# A nanobody against a DUF5615 family PIN-like protein

A helical glutamate, flanked by hydrophobic side chains and further acids, marks the site examined here. The target is a DUF5615 family PIN-like protein from Saprospirales, possibly a single domain of it, and the binder is a 121-residue nanobody. All structures and binding effects described here are computed, and none has been measured.

Target sequence: MLKFVVDTQLPRKLSDKLDELGADSIHVSHYLAGHLFDDIEIKEIAIGQDRIIVSKDADFHNHFVLKGSPPKILLLKVGNISNKELLRFIELHYPDIFSFFEQGNNMIVIDRQSIAVYR

Starting nanobody: QVQLVETGGGLVQPGGSLRLSCAASGFIFDESIMGWARQVPGKGLEWVSYIISDGGQKYQDSVKGRFTISRDNAKSTVYLQMNSLKPEDTAVYYCATDALFGPGSKPQPSWGQGTQVTVSS

The two are predicted to dock like this:
């Protein structure tokens, strides 16, 4: 079972969808002070609870290139997307996301055209 | 088993000071965000302050400059120094792990029993 923490800039409904797909997901808004969290707090949660960060923020990509895992990262390069389209997108690709993390990859970068995986 | 034990509450006059302590056990303290929340009478639970593993700290606006959070990783203890106390600071104060999850959050926070702080003349 994969565990996720979903960044503030993504909707809470995405975290709910990941749960429906069989994950254990939290959204940063679950925290009382979550509106104040930046990359540091999110990384602390991810490392301390063994969760994959779900974000659109390229800064997590840059951190991974320089420092590696932990934390593991699911980076969504989907641009401006409605909540409906985002949930559909995650549902469509979740089997591949699950498989790639289970194979030992530590970052997945996914857009509408491709999936890139990194150890 | 996670245990959190708060001490240091009491009755104090406006302008007074108190220092709260929270002794923690049963988890990896050094890797946890620790914090304080308070239950104000007639209101919901609100966060007060948190401190991350490297010592970085944040405060609710109403307590900035008056309250100071700190941690001692060797003793697995978090502290809240409360100065210039006001009647509106009257609350039950709770120590928590994992950055103070809100009510109904999927992962439930570990809370202590709380310690009463009463600020009254």
């Amino acid at each position: 079972m994969l565990k996720f923490v979903v960044d503030t800039q993504l909707p809470r409904k995405l975290s709910d969808k990941l749960d429906e797909l069989g994950a254990d997901s939290i959204h940063v808004s679950h925290y009382l002070a979550g509106h104040l969290f930046d990359d540091i707090e999110i990384k602390e949660i991810a490392i301390g609870q063994d969760r994959i960060i779900v974000s659109k923020d390229a800064d997590f990509h840059n951190h991974f290139v320089l420092k590696g895992s932990p934390p593991k990262i699911l980076l969504l390069k989907v641009g401006n997307i409605s909540n409906k389209e985002l949930l559909r997108f995650i549902e469509l690709h979740y089997p591949d996301i699950f498989s790639f993390f289970e194979q030992g990859n530590n970052m997945i970068v996914i857009d509408r055209q491709s999936i890139a995986v990194y150890r | 088993q996670v245990q959190l034990v708060e001490t240091g509450g009491g009755l104090v006059q406006p302008g007074g000071s108190l220092r709260l302590s929270c002794a923690a056990s049963g988890f990896i303290f050094d890797e946890s965000i620790m914090g304080w929340a308070r239950q104000v009478p007639g209101k919901g639970l609100e966060w007060v302050s948190y401190i991350i593993s490297d010592g970085g700290q944040k405060y609710q606006d109403s307590v900035k400059g008056r309250f100071t959070i700190s941690r001692d990783n060797a003793k697995s203890t978090v502290y809240l120094q409360m100065n210039s106390l006001k009647p509106e600071d009257t609350a039950v104060y709770y120590c928590a792990t994992d950055a103070l999850f809100g009510p109904g959050s999927k992962p439930q926070p570990s809370w202590g029993q709380g310690t009463q702080v009463t600020v009254s003349s």

Numbering runs sequentially along each chain, without an antibody numbering scheme. The glutamate is the target's Glu41, initially contacted by the nanobody's Ile33, Tyr50 and Lys58, while CDR3 lies along the target's His30, Tyr31 and Leu32. Each step modifies the incumbent, the best design so far, and is compared with it.

## 1. I33V

The CDR1 replacement I33V is predicted to destabilize the complex. The binder's Ile33 rests against the target's helical Glu41, Glu44 and Ile45, whereas the variant cannot be placed reliably. Valine is one carbon shorter and may fill this space less well. Isoleucine stays.

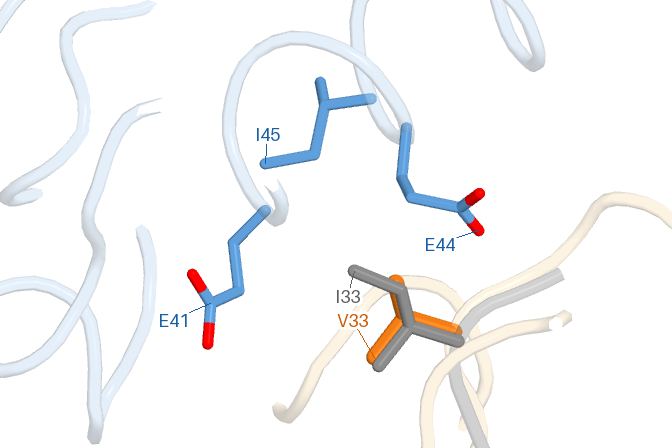
I33V beside the target's Glu41, Glu44 and Ile45, with the old side chain gray, the new one orange and target residues blue. Each close-up shows one of several predicted models, with close polar atoms joined by dashes; the description keeps to bonds found in a majority of the models.

## 2. Y50G

With Y50G in CDR2, computed binding drops sharply. The binder's Tyr50 lays its ring against the target's Ala33, Phe37 and Glu41 and hydrogen-bonds to that glutamate. Glycine can do neither, which probably explains why no dependable binding mode emerges. The incumbent stands.

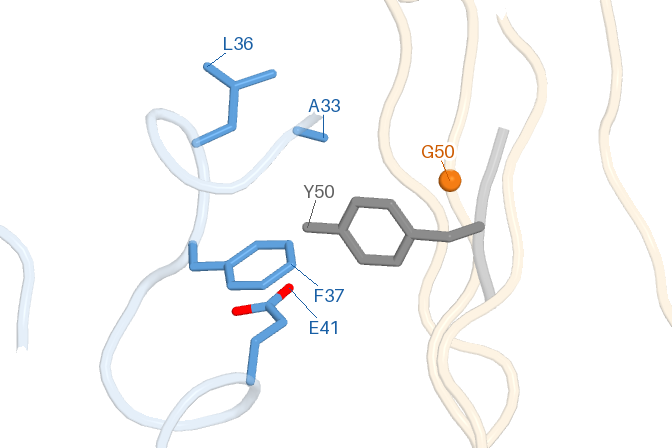
Y50G with the target's Ala33, Leu36, Phe37 and Glu41.

## 3. Y50D and S105K

Together, Y50D and the CDR3 replacement S105K come out far behind in the prediction and are discarded. The variant's placement is uncertain. Aspartate would remove the ring and bring negative charge near the target's Glu41, while lysine might disrupt Ser105's packing and hydrogen bond with the target's His30. Their effects cannot be separated.

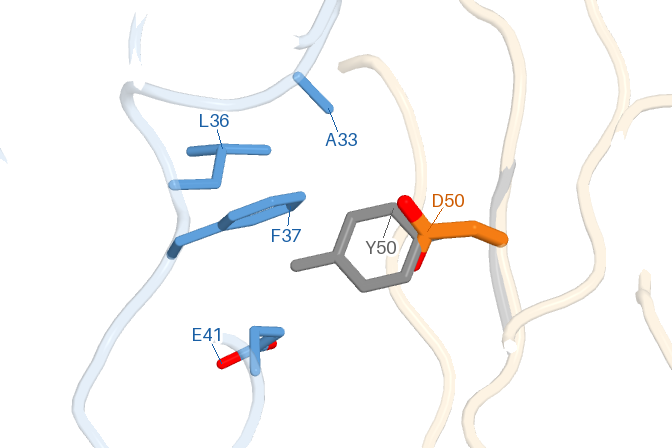
Y50D, overlaid on the incumbent's pose, near the target's Ala33, Leu36, Phe37 and Glu41.

## 4. P103N

P103N in CDR3 leaves computed binding essentially unchanged. The proline only grazes the target's Leu32; asparagine, whose backbone can donate a hydrogen bond, pairs with the target's His30. The binder's Lys106 also gains contacts with Ser25 and Ile26, but its Phe101 leaves Tyr31, and Gly102 and Ser105 lose contacts with His30. Gains and losses seem to cancel, and proline remains.

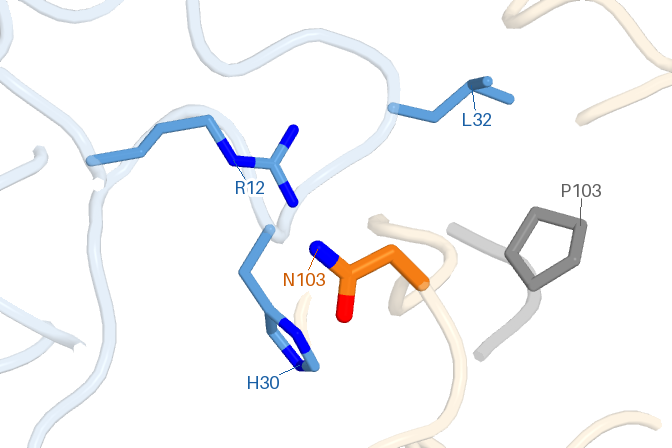
P103N with the target's Arg12, His30 and Leu32.

## 5. S53R and P107W

The combination of S53R in CDR2 and P107W in CDR3 lowers computed binding and is rejected. The binder's Ser53 hydrogen-bonds to the target's Glu44, and Pro107 sits against the target's Ile26. Arginine might complement the acid, but both replacements add bulk, and tryptophan also removes proline's backbone restraint. Without a trustworthy model, the cause remains open.

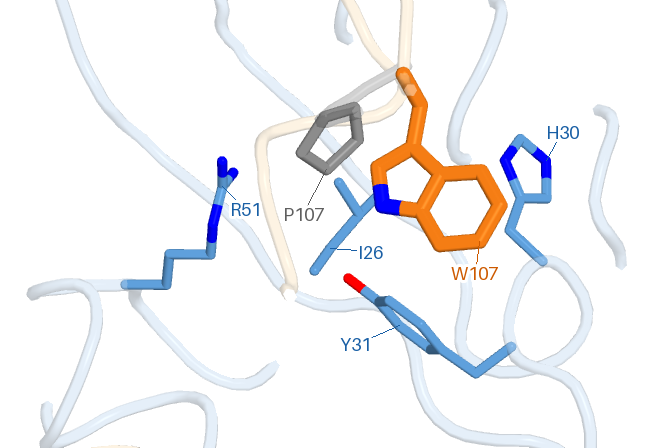
P107W with the target's Ile26, His30, Tyr31 and Arg51.

## 6. I33H and K58N

I33H with K58N is predicted to destabilize the complex severely, so neither is kept. The binder's Lys58, in CDR2, forms a salt bridge with the target's Glu41 and a hydrogen bond to its Leu36 backbone. Asparagine lacks that charge and reach, while histidine puts a polar ring where Ile33 meets the helix. Either could account for the unresolved placement.

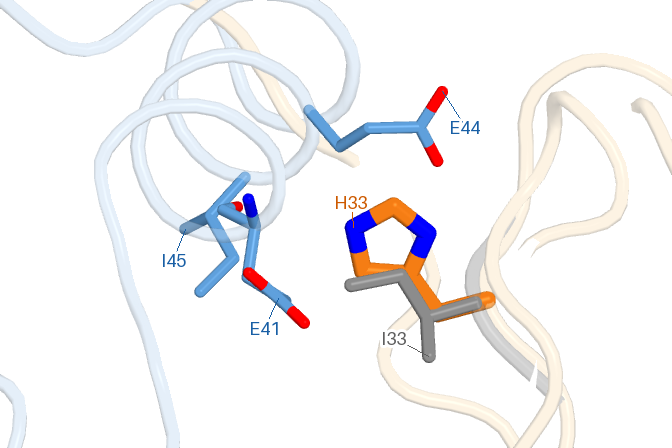
I33H, superposed on the incumbent's pose, beside the target's Glu41, Glu44 and Ile45.

## 7. K58F and G102W

Computed binding falls steeply with K58F and G102W, and the incumbent holds. Phenylalanine cannot reproduce Lys58's salt bridge. The binder's Gly102, in CDR3, pairs its backbone with that of the target's His30, a close approach that tryptophan could obstruct. Both explanations are tentative because the variant has no credible docked structure.

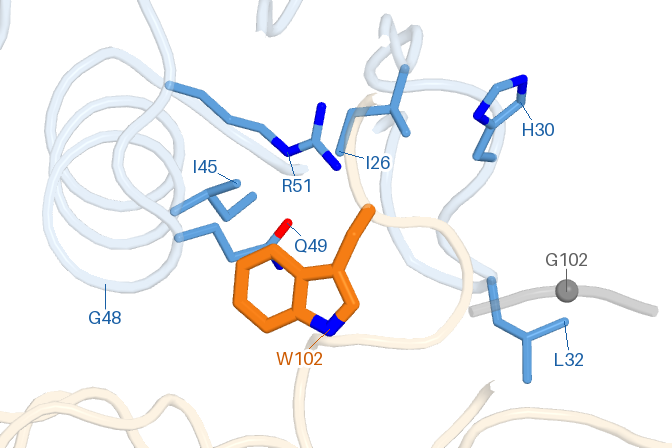
G102W, overlaid on the incumbent's pose, with target residues including His30, Leu32 and Gln49.

## 8. Y50G and S53N

Y50G paired with S53N finishes far behind in the prediction and is dropped. Asparagine could in principle retain Ser53's hydrogen bonding to the target's Glu44, but no convincing complex forms. Losing the tyrosine is already very costly alone in step 2, so this says little about asparagine.

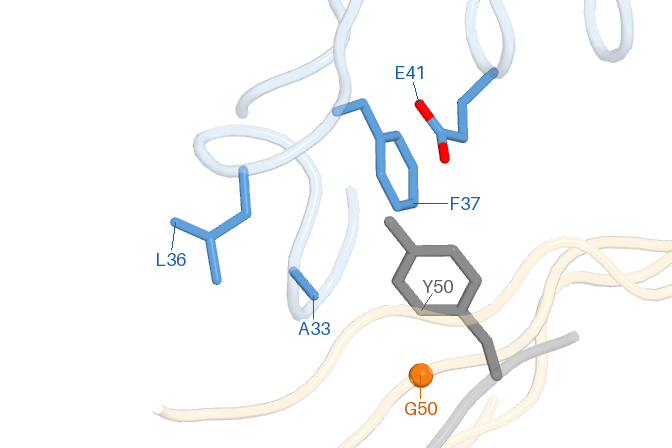
Y50G facing the target's Ala33, Leu36, Phe37 and Glu41.

## 9. L100H and P103L

The CDR3 replacements L100H and P103L come out about level in the prediction. Leu100's packing and backbone pairing with the target's Leu32 disappear, and neither new residue makes lasting contact. The binder's Phe101, Gly102 and Ser105 lose contacts too, but its Asp98 reaches the target's Tyr31, Trp111 reaches Leu32, and Lys106 bonds to the Ser25 backbone. CDR3 apparently has alternative ways to engage this surface. The incumbent is retained.

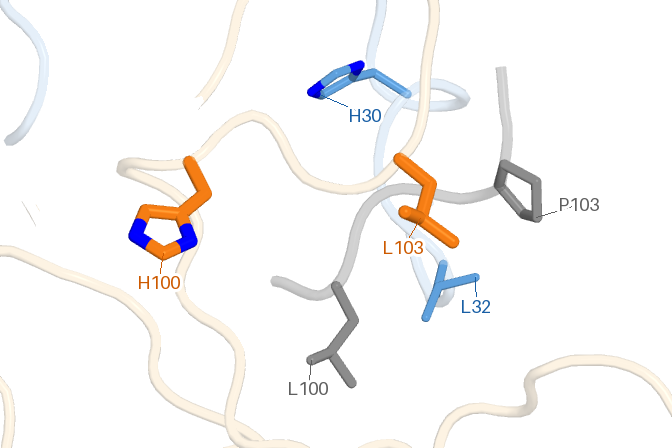
L100H and P103L near the target's His30 and Leu32, with the old binder laid onto the new pose.

## 10. D54K and G56T

D54K and G56T in CDR2 are predicted to stabilize the complex. Neither original residue touches the target consistently; now Lys54 lies against the target's Glu44 and Thr56 hydrogen-bonds to it. Exchanging an acid for a base and adding a hydroxyl both plausibly suit this acidic helix, though neither is tested alone.

The nanobody also settles differently. Its Ile33 trades the target's Glu44 for Tyr31 and Phe37, and Tyr50 gains Leu36. Its framework Leu45 leaves Leu32, and Lys58 loses the bond to Leu36. This variant becomes the incumbent.

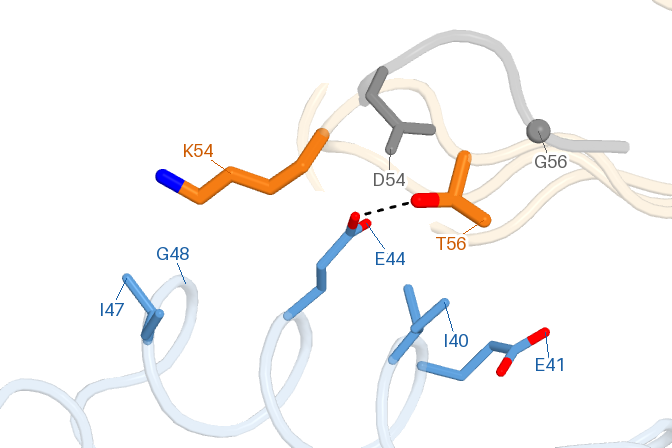
G56T and D54K with the target's Ile40, Glu41, Glu44, Ile47 and Gly48.

## 11. I52E and K106H

I52E with K106H sends computed binding far down and is not adopted. The binder's Ile52, in CDR2, packs against the target's Glu41 and Glu44, where another carboxylate would probably be repelled. Histidine, shorter and mostly neutral, is unlikely to preserve Lys106's salt bridge to the target's Asp19 or its contacts with Ser25 and Ile26. No reliable structure distinguishes these possibilities.

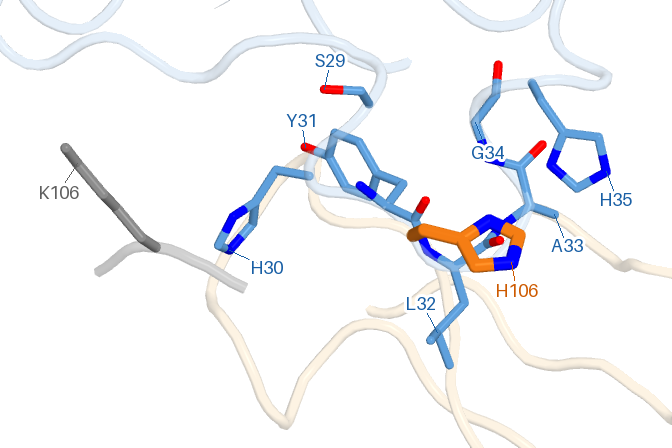
K106H, superposed on the incumbent's pose, near the target's Ser29 to His35.

## 12. T56G and D98R

T56G and D98R together are predicted to destabilize the complex greatly and are set aside. Returning to glycine removes the hydroxyl bonded to the target's Glu44. The binder's Asp98, in CDR3, now nestles against the target's Tyr31 and Leu32 and bonds to the latter's backbone; arginine's length and opposite charge may fit poorly there. The variant's position is too uncertain to apportion the loss.

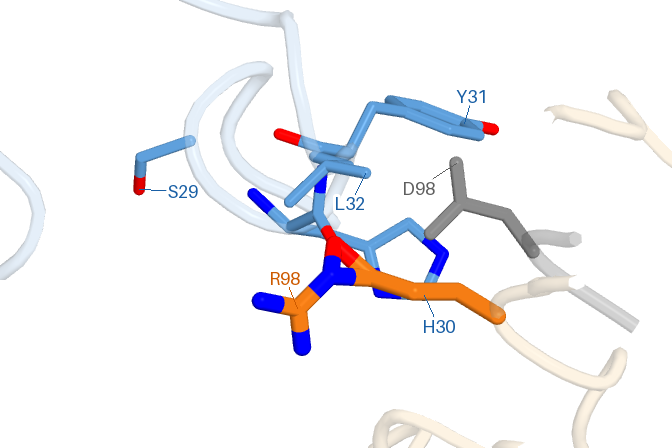
D98R with the target's Ser29, His30, Tyr31 and Leu32.

## 13. K54M and P107K

The pair K54M and P107K trails far behind in the prediction, leaving the incumbent in place. Methionine removes the positive charge beside the target's Glu44. Pro107 now contacts the target's Ile26, His30 and Tyr31, and flexible lysine may lose that compact fit. Again, the modelling yields no firm placement.

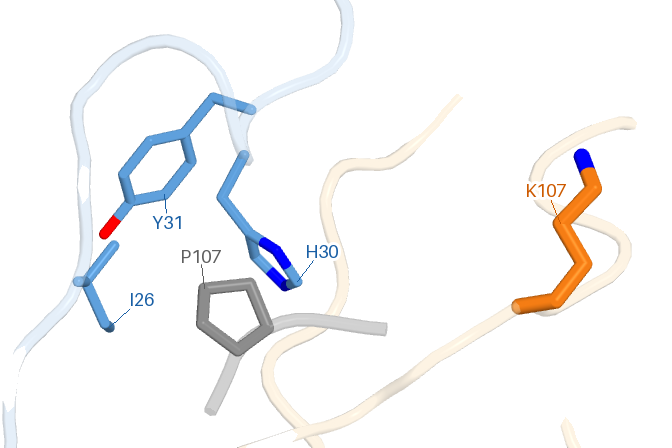
P107K, overlaid on the incumbent's pose, beside the target's Ile26, His30 and Tyr31.

## 14. S53F and L100F

With S53F and L100F, computed binding rises markedly. In the incumbent, Ser53 has no persistent contact; Phe53 covers the target's Ile45, Gly48 and Gln49 while its backbone bonds to Glu44. Phe100 touches the target's Gln49, as Leu100 does in the incumbent. The binder's Glu31, Ile52 and Lys54 gain contacts with Gln49, Phe37 and Glu44, respectively.

The target's glycine plausibly leaves room for a ring to lie against the helix, although the gain cannot be assigned to Phe53 alone. Both replacements are carried forward.

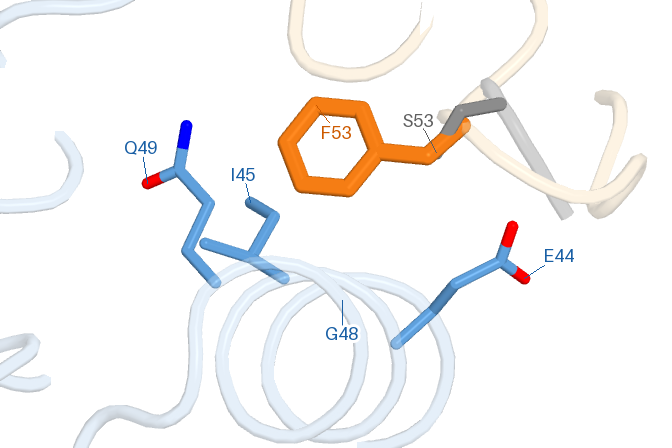
S53F with the target's Glu44, Ile45, Gly48 and Gln49.

## 15. Y50S and G55L

Y50S and G55L, both in CDR2, bring a large fall in computed binding and are rejected. Ser50 only brushes the target's Leu32 and Ala33, forfeiting tyrosine's packing and its bond to Glu41. Leu55 skims the target's Glu44, and the backbone bonds to that acid from binder positions 53, 54 and 55 all vanish. Phe53 now packs on Glu44 but leaves Gln49. Leucine may distort the turn, though losing tyrosine could suffice.

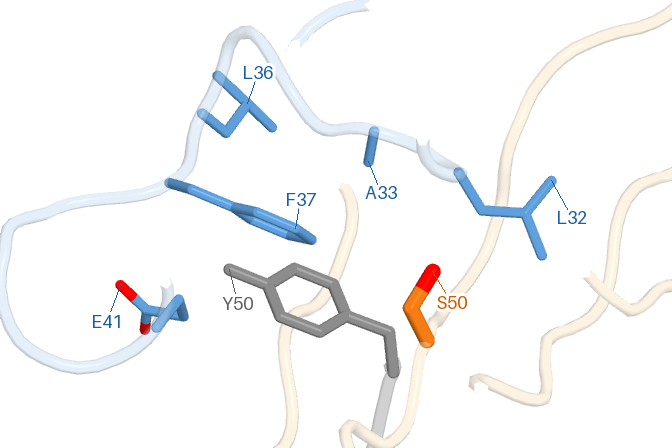
Y50S with the target's Leu32, Ala33, Leu36, Phe37 and Glu41.

## 16. Q57S

Q57S in CDR2 comes out ahead in the prediction and is kept. Neither glutamine nor serine maintains contact with the target. The neighbouring Lys58 regains its bond to the target's Leu36 backbone and stops packing on Glu41, while still forming the salt bridge. An indirect adjustment of the loop is possible, but the contacts do not clearly explain the gain.

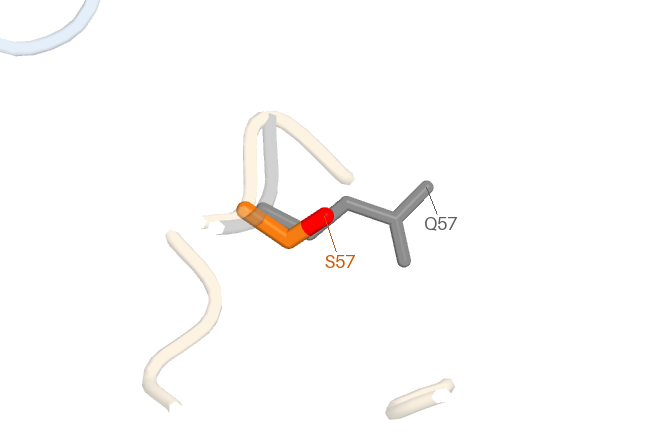
Q57S, with no target residue close enough to be drawn.

## What the target wants from a binder

The best design carries S53F, D54K, G56T, Q57S and L100F. Its modelled interface is confident, and it comes out far ahead of the starting nanobody in the prediction.

Final nanobody: QVQLVETGGGLVQPGGSLRLSCAASGFIFDESIMGWARQVPGKGLEWVSYIIFKGTSKYQDSVKGRFTISRDNAKSTVYLQMNSLKPEDTAVYYCATDAFFGPGSKPQPSWGQGTQVTVSS

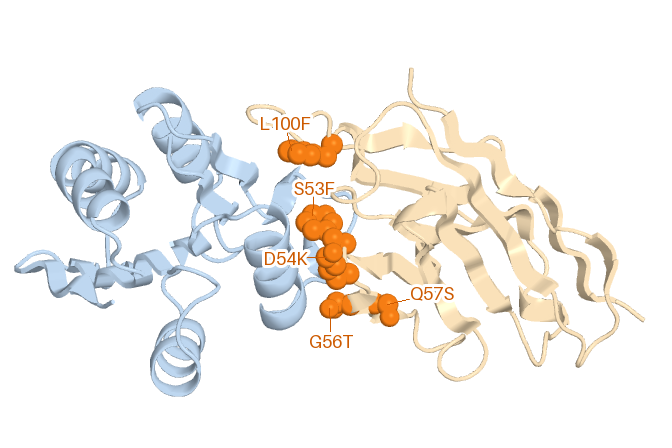
The final complex, with the target pale blue, the binder pale orange and side chains differing from the start as orange spheres.

The predictions favor hydrophobic cover around the target's Phe37 and Ile45, combined with hydrogen-bond donors and positive charge facing its acids. The clearest individual preferences are the binder's Tyr50, which both packs and bonds to Glu41, and Ile33, where even valine falls short. Serine is also preferred to glutamine at position 57.

Other preferences rest on paired replacements and modelled contacts. In CDR2, Ile52 and Phe53 cover the helix, the backbone of residues 53 to 56 and the Thr56 hydroxyl surround the target's Glu44, and Lys54 lies alongside. Lys58 bridges the target's Asp38 and Glu41. In CDR3, Asp98 and Pro107 fit around the target's His30 to Leu32, Phe100 meets Gln49, and Lys106 pairs with Asp19, while position 103 tolerates change in the starting design.

The predictions argue against shrinking binder residues 33 or 50 and, less directly, against placing acids near Glu41 and Glu44, removing the interface lysines, or replacing Gly55 or Pro107 with larger residues.